The target is a DNA methyltransferase from Actinomycetota.

Target sequence: MRDPSVRDERVLAVVSLVPPGNLVSYGDIAELLGECGFSCTARQVARALSEFGSSVPWWRVVQSGGTLAEQVLARARESLAAEGVVTDGRRVDLKGRRWHPDLDEVRAALAGSGLL

Starting nanobody, numbered sequentially along the chain: EVQLVESGGGLVQPGGSLRLSCAASGFLFLIYAMSWVRQAPGKGLEWVAVISPDGSETDYVDSVKGRFTISRDNAKKSLYLQMNSLRAEDTAVYYCARGYSSMSRDLSDDKVRGQGTLVTVSS

Modelled complex:
């Protein structure tokens, strides 16, 4: 297993901020990092979570349109149910539960972990 | 900057207990496996214990199994070592060390560690 890059750490730091019961897409995380000046794609977000995300709330990060990835569906549904998020097959209410942080909040979290 | 600061060391009689703490800052603590290593007087580093990023897995060197417990609190960015039934051979400077994302007994030079806290077990 490779070590996390600075980009991986930035992804994980932002994901760790998503509150219980809230959701984001992979693209939302990439966009927040882009707003902070750090290039990132949704694919890179997915890879960081797959390889290093065991200790962050990865189940709160979903595909656009509110779809859960098939390979994590059972585990994600269980964690989401514990937070009061109802799943319908592979779908969750991303629109209704979307996390909208202030950019200053994201920057502060990155600074606290030495990632700015 | 990355910092690890150990505390809780001291002088204790054989059979006694100590709890070591390590305060982490300057990095994303919750994604790293963390370790305790020790250096007895005049000896090299010895790996003591490791804990996974989410705290779900732990491993210990055989000589401390059943006596030492590693734990972490990711919200507080802190690592702990509860040491019970202490013996003279546990005398050492204890360091917390940042591992890689996976469980590892690696003592390589590029592993970040603190300045250490001295534990002396003596009658």
């Amino acid at each position: 297993m490779r070590d996390p890059s600075v980009r991986d750490e930035r992804v994980l730091a932002v994901v760790s901020l998503v509150p219980p019961g809230n959701l984001v897409s992979y693209g939302d995380i990439a966009e927040l990092l882009g707003e902070c000046g750090f290039s990132c794609t949704a694919r890179q977000v997915a890879r960081a979570l797959s390889e290093f995300g065991s200790s962050v709330p990865w189940w709160r990060v979903v595909q656009s349109g509110g779809t859960l990835a098939e390979q994590v569906l059972a585990r994600a549904r269980e964690s989401l149910a514990a937070e009061g998020v109802v799943t319908d097959g592979r779908r969750v209410d991303l629109k209704g539960r979307r996390w909208h942080p202030d950019l200053d909040e994201v920057r502060a979290a990155l600074a606290g972990s030495g990632l700015l | 900057e990355v910092q690890l600061v150990e505390s809780g060391g001291g002088l204790v009689q054989p059979g006694g207990s100590l709890r070591l703490s390590c305060a982490a800052s300057g990095f994303l603590f919750l994604i790293y496996a963390m370790s305790w290593v020790r250096q007895a007087p005049g000896k090299g580093l010895e790996w003591v214990a490791v804990i996974s990023p989410d705290g779900s897995e732990t491993d210990y060197v055989d000589s401390v199994k059943g006596r030492f417990t590693i734990s972490r609190d990711n919200a507080k960015k802190s690592l702990y070592l509860q040491m019970n039934s202490l013996r003279a051979e546990d005398t050492a400077v204890y360091y917390c060390a940042r591992g890689y994302s996976s469980m590892s007994r690696d003592l390589s030079d590029d592993k970040v560690r603190g300045q250490g806290t001295l534990v002396t077990v003596s009658s």

All structures and changes in binding described here come from computational prediction, and none has been measured in the lab.

The first design carries G26Y in the binder's CDR1 loop, where Gly26 only grazes the target's Ser113 and Gly114. The mutation is predicted to leave the stability of the complex about the same. The tyrosine brushes those two residues and the target's Gly112, which suggests that the ring finds room but little to grip. The starting nanobody remains the reference, the best design so far and the one on which each new design is built.

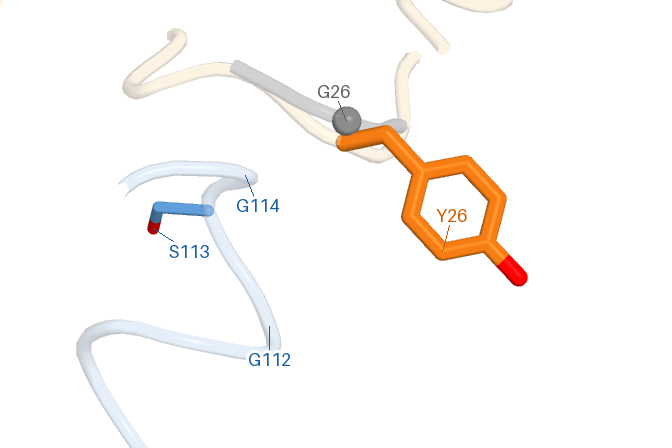
G26Y is shown beside the target's Gly112, Ser113 and Gly114, with the old residue in gray, the new one in orange and target residues in blue. Only one of the repeated predictions is pictured each time, with dashes for its possible hydrogen bonds; some don't hold up in repeat predictions, and the text doesn't count them.

Next comes L28Q, also in CDR1. The binder's Leu28 rests against Glu9, Leu12 and Ala13 on a target helix. Glutamine here is predicted to destabilize the complex greatly, and the binder can no longer be placed with confidence. A likely reason is that the helix offers a mostly nonpolar patch, where an amide would shed its water without gaining good hydrogen bonds. Leu28 stays.

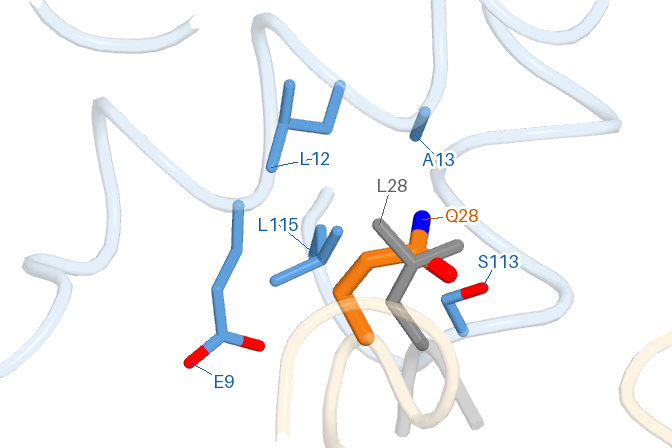
L28Q is shown with the target's Glu9, Leu12, Ala13, Ser113 and Leu115.

In the binder's CDR3, S101I and S102K are made together. Ser101 lies against the target's Phe52, while Ser102 just reaches the target's Met1. The pair is predicted to stabilize the complex, and this design becomes the reference.

Ile101 contacts both Pro4 and Phe52 of the target, whereas Lys102 has no lasting partner. Elsewhere, the binder's Leu28 gains a backbone hydrogen bond to the target's Glu9. The binder also gives up the Leu30 backbone hydrogen bond and the Asp54 contact with target Ser55, along with the Tyr100 contact with target Asp3. Isoleucine plausibly suits the two nonpolar rings better than serine does, but neither mutation is tested alone, so the credit belongs to the pair.

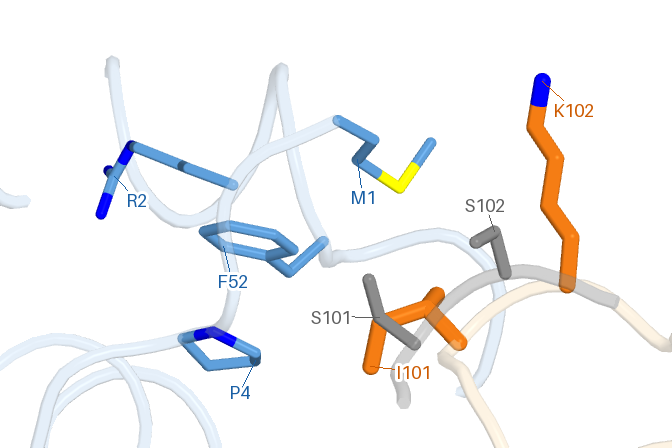
S101I and S102K appear with the target's Met1, Arg2, Pro4 and Phe52.

G26A returns to the binder glycine that skims the target's Ser113 and Gly114. This mutation is predicted to destabilize the complex and is not kept. Alanine makes only glancing contact with target residues 112 to 114, and the binder's Leu30 regains its backbone hydrogen bond to target Ser55. These contacts do not explain the loss. Simple crowding is also doubtful, since the much larger tyrosine is tolerated in the starting nanobody.

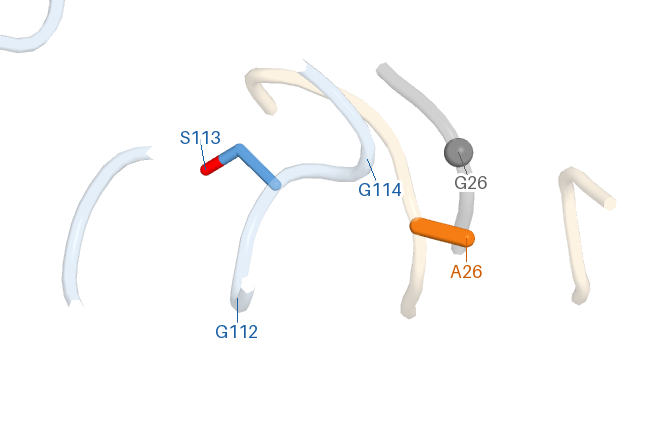
G26A is drawn next to the target's Gly112, Ser113 and Gly114.

F27L alters the neighboring CDR1 residue, Phe27, whose backbone forms a hydrogen bond with the backbone of the target's Ser113. The prediction is a less stable complex, so Phe27 is retained. Leucine only brushes the target's Gly112 and Ser113, and the backbone bond disappears, as does the one from binder Leu28 to target Glu9. Contacts gained by the binder's Leu28, Leu30 and Tyr100 do not compensate. The phenyl ring may help hold the loop where its backbone can pair with the target, so a side chain can matter even when the main chain makes the contact.

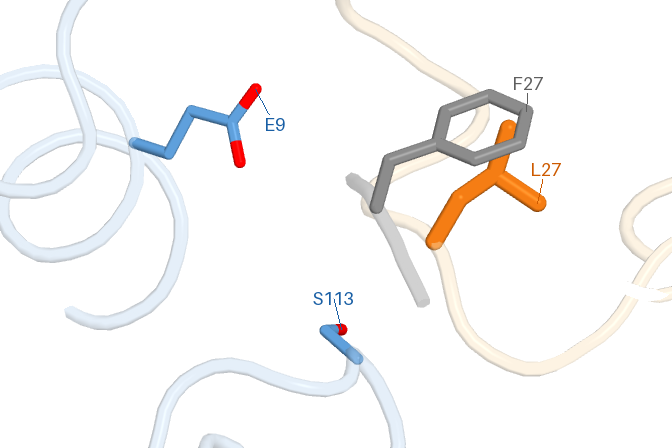
F27L is shown with the target's Glu9 and Ser113.

Y32M replaces a CDR1 tyrosine that leans on the target's Pro4 and Glu9 and forms a hydrogen bond with that glutamate. It is predicted to destabilize the complex severely, leaving no reliable binding geometry. Methionine is hydrophobic, but it has neither a flat ring to lay against proline nor a side-chain donor for the carboxylate, and either loss could be responsible. The reference is unchanged.

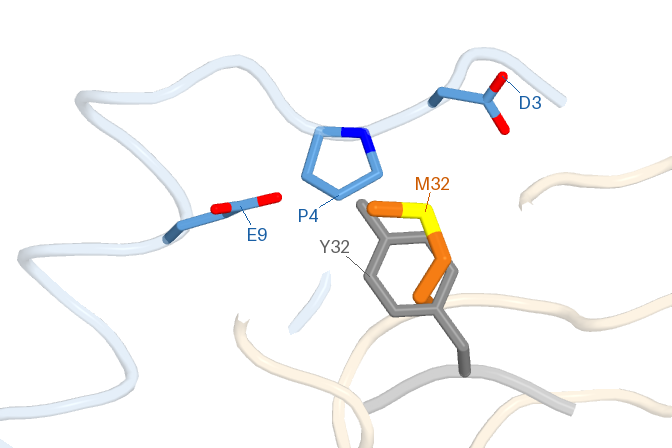
Y32M appears alongside the target's Asp3, Pro4 and Glu9.

D110Y changes the binder's Asp110, a CDR3 residue with no persistent contact to the target. The mutation is predicted to stabilize the complex and joins S101I and S102K in the reference. Tyr110 makes no steady contact either. The binder's Tyr100 returns to target Asp3, while three binder contacts lapse: Ile31 with target Glu9, Ile101 with target Pro4, and a hydrogen bond from framework Lys77 to the backbone of target Gly112. The contacts offer no clear explanation, though an indirect effect on the shape or charge of CDR3 is possible.

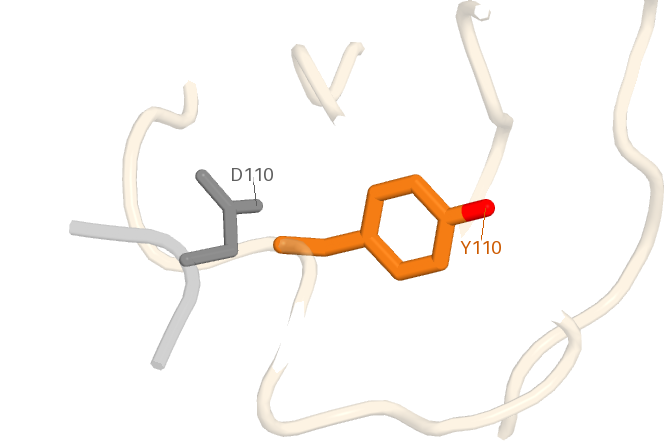
D110Y is shown with no target residue near enough to draw.

The next design combines G26L and I31Y in CDR1. Gly26 lightly touches the target's Ser113 and Gly114, and Ile31 sits against the target's Pro4 and Leu12. Together the mutations are predicted to destabilize the complex greatly, and both are dropped. There is no trustworthy pose to inspect. Tyrosine may be too bulky for the nonpolar spot that isoleucine fills, although leucine at position 26 could also contribute.

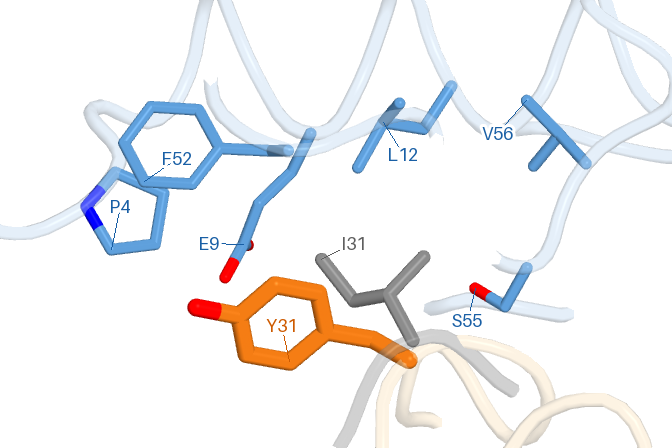
I31Y is drawn among the target's Pro4, Glu9, Leu12, Phe52, Ser55 and Val56.

L30Q and I31H also lie in CDR1. Leu30 has only marginal contact with the target's Ser16, Ser55 and Val56, while Ile31 covers the target's Pro4 and Leu12. A large destabilization is predicted, with the binder's placement left uncertain, and the reference stands. Trading two aliphatic side chains for polar ones probably weakens the loop's hydrophobic face. Ile31 has more contact to lose, but the two effects cannot be separated.

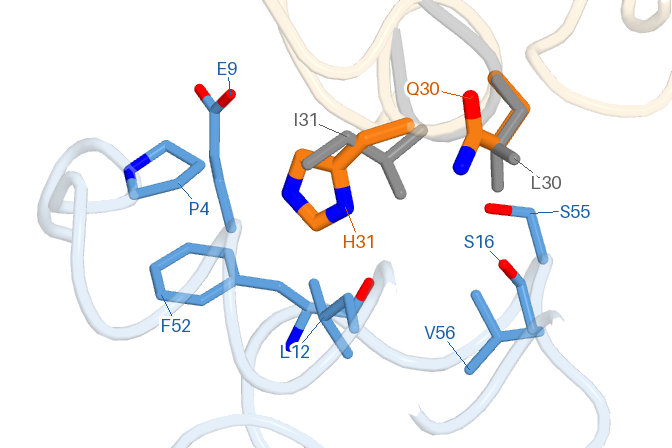
L30Q and I31H are overlaid on the reference pose, with target residues including Pro4, Leu12, Ser16 and Ser55.

F27E is then paired with Y32G. In the reference, the binder's Phe27 pairs its backbone with target Ser113, and its Tyr32 engages target Pro4 and Glu9. This combination is predicted to destabilize the complex strongly and is set aside. No dependable arrangement of the two proteins emerges. Glycine removes the ring and hydroxyl at position 32, while glutamate puts a charge in place of a hydrophobic ring. Given the single mutations at these positions, both probably do harm.

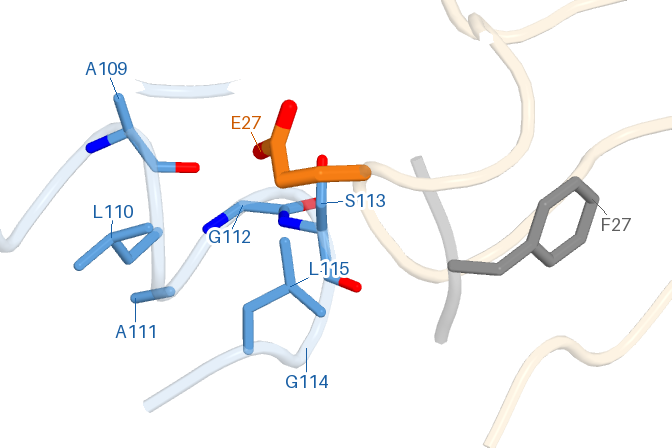
F27E is overlaid on the reference pose beside the target segment from Ala109 to Leu115.

G26T and L28I introduce two beta-branched residues into CDR1. Gly26 sits at the fringe of the target's Ser113 and Gly114. Leu28 nestles against the target's Glu9, Leu12 and Ala13, with its backbone bonded to Glu9. The pair is predicted to destabilize the complex greatly, yields no convincing pose and is not carried forward. Isoleucine is about as hydrophobic as leucine but branches closer to the backbone, so it may fit the helix poorly. Threonine could also be responsible, since even alanine is unfavorable at position 26.

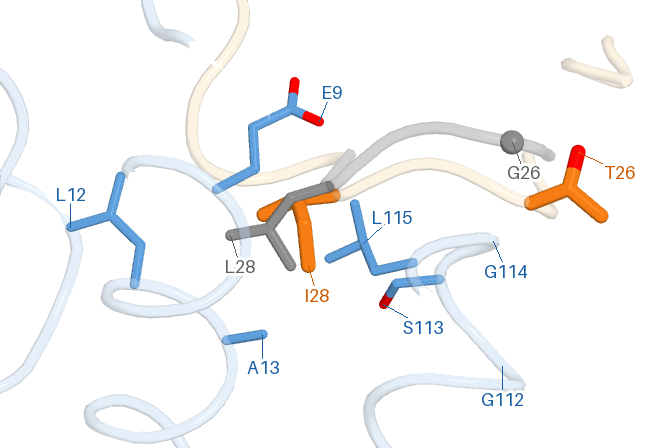
G26T and L28I are shown with the target's Glu9, Leu12, Ala13 and Gly112 to Leu115.

Y100G removes the CDR3 side chain that lies against the target's Asp3. It is predicted to stabilize the complex, and the reference now adds Y100G to S101I, S102K and D110Y. Gly100 has no sustained target contact, but the binder's Lys77 recovers its hydrogen bond to the backbone of target Gly112. Perhaps a ring beside a charged aspartate contributes little, and the flexibility of glycine lets the binder settle more comfortably.

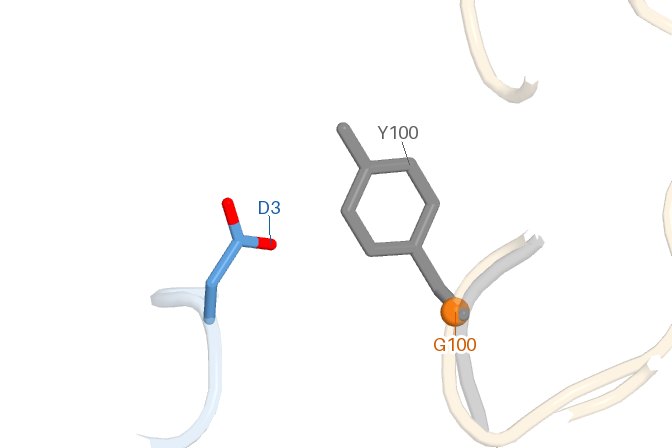
Y100G is drawn with the target's Asp3.

L30F and Y32W enlarge two CDR1 side chains. Leu30 grazes the target's Ser16, Ser55 and Val56, and Tyr32 contacts the target's Pro4 and hydrogen bonds to its Glu9. The mutations are predicted to destabilize the complex, so neither is kept.

Phe30 now presses against all three of its target neighbors, and Trp32 keeps the tyrosine's interactions while adding target Asp3. The binder's Leu28, Ile31 and Ile101 gain contacts too. The fuller interface does not account for the outcome, though the larger rings might bring strain or cover polar groups that prefer water.

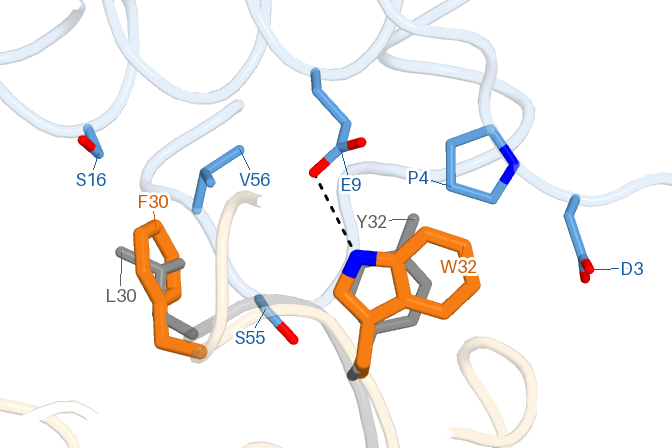
L30F and Y32W appear with the target's Asp3, Pro4, Glu9, Ser16, Ser55 and Val56.

Back in CDR3, G99S accompanies I101G. Gly99 has no regular partner on the target, whereas Ile101 now rests on the target's Met1 and Phe52. The complex is predicted to be destabilized, and the reference holds. Ser99 finds no partner either, and Gly101 only skims the target's Asp3, Pro4 and Phe52. The binder's Leu30 and Ile31 gain contacts with target Ser55 and Glu9, respectively. Losing the isoleucine's hydrophobic contact is a reasonable explanation, although serine might also restrict the loop.

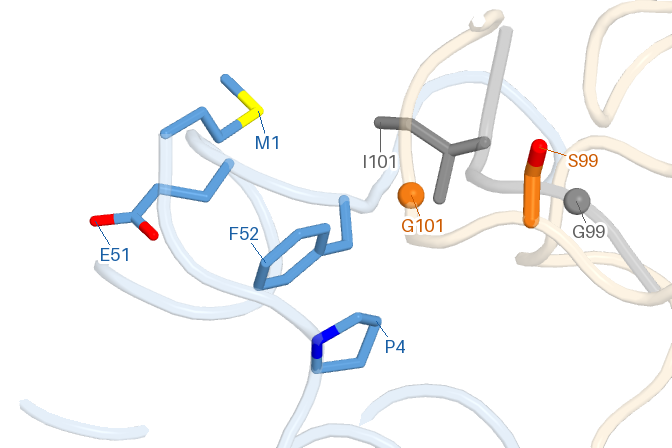
G99S and I101G are shown with the target's Met1, Pro4, Glu51 and Phe52.

F27Q places an amide at the CDR1 position where phenylalanine shares a backbone hydrogen bond with target Ser113. It is predicted to destabilize the complex greatly and is discarded. The binder shifts, leaving Gln27 in faint contact with the target's Leu17 and Ala109. The binder's Leu28 loses its hold on target Glu9 and Leu12 and meets target Ser113, while its Leu30 engages target Ser55 and Val56. This supports the idea that the phenyl ring keeps CDR1 aligned on the helix.

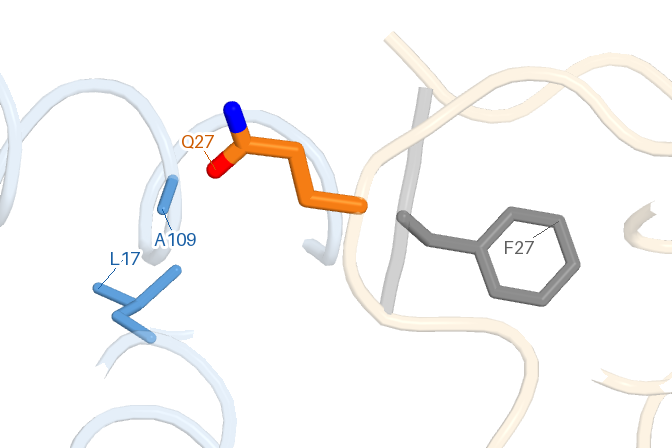
F27Q is shown near the target's Leu17 and Ala109, with the reference binder overlaid on this design's pose.

F27N tries a shorter amide in place of the same phenylalanine, with its backbone link to target Ser113. This too is predicted to destabilize the complex greatly, and Phe27 stays. The binder again moves, and Asn27 scarcely reaches target Ala109. The binder's Leu28 lets go of target Glu9 and Leu12, its Leu30 engages target Ser55 and Val56, and its Ile31 meets target Ala13. Since leucine costs less than either amide, position 27 appears to favor hydrophobic bulk, with the aromatic ring doing best.

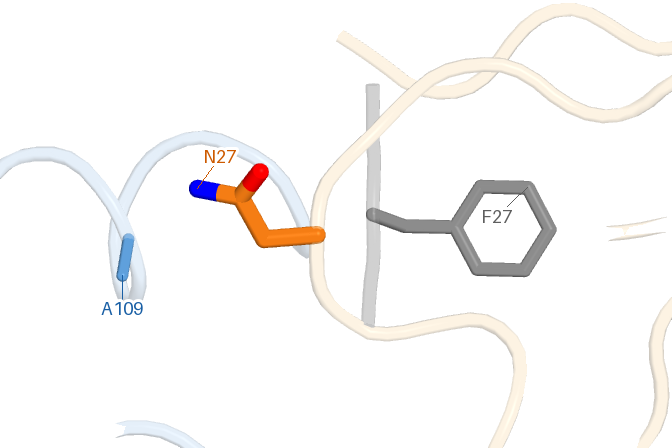
F27N is shown near the target's Ala109, with the reference binder overlaid on this design's pose.

The best design overall carries Y100G, S101I, S102K and D110Y. Its interface is modelled with confidence, and it is predicted to form a far more stable complex than the starting nanobody.

Final sequence: EVQLVESGGGLVQPGGSLRLSCAASGFLFLIYAMSWVRQAPGKGLEWVAVISPDGSETDYVDSVKGRFTISRDNAKKSLYLQMNSLRAEDTAVYYCARGGIKMSRDLSDYKVRGQGTLVTVSS

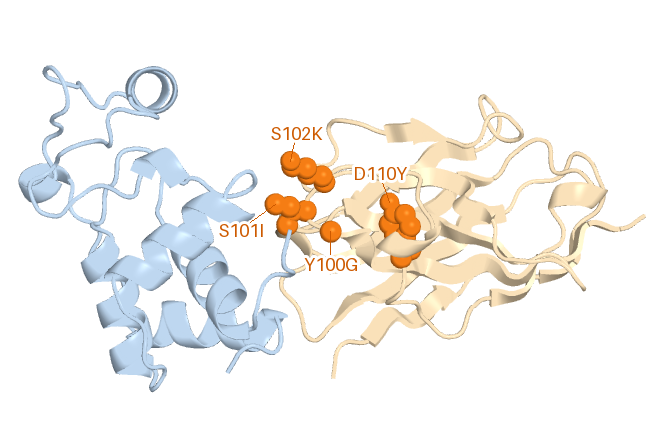
The whole final complex is shown with the target in pale blue, the binder in pale orange and the side chains that differ from the start as orange spheres.

Against this target, the predictions favor a binder anchored through CDR1. They prefer an aromatic Phe27, with its backbone paired to target Ser113, and a nonpolar Leu28 against target Glu9, Leu12 and Ala13, with a backbone hydrogen bond to Glu9. Binder position 32 is best served by tyrosine, which offers a ring to target Pro4 and a hydrogen bond to target Glu9. An aliphatic Ile31 on target Pro4 and Leu12 also seems preferred, although that evidence comes only from paired mutations.

Beyond CDR1, the favored binder has a hydrophobic Ile101 on target Met1 and Phe52, introduced together with Lys102, and a framework Lys77 that bonds to the backbone of target Gly112. Its Gly100 and Tyr110 appear to help indirectly. The predictions argue against polar replacements for the hydrophobic CDR1 residues, against removing the ring at binder position 32, and against enlarging positions 30 and 32 together. They show no benefit from replacing the binder's Gly26, and they do not reward extra contacts for their own sake.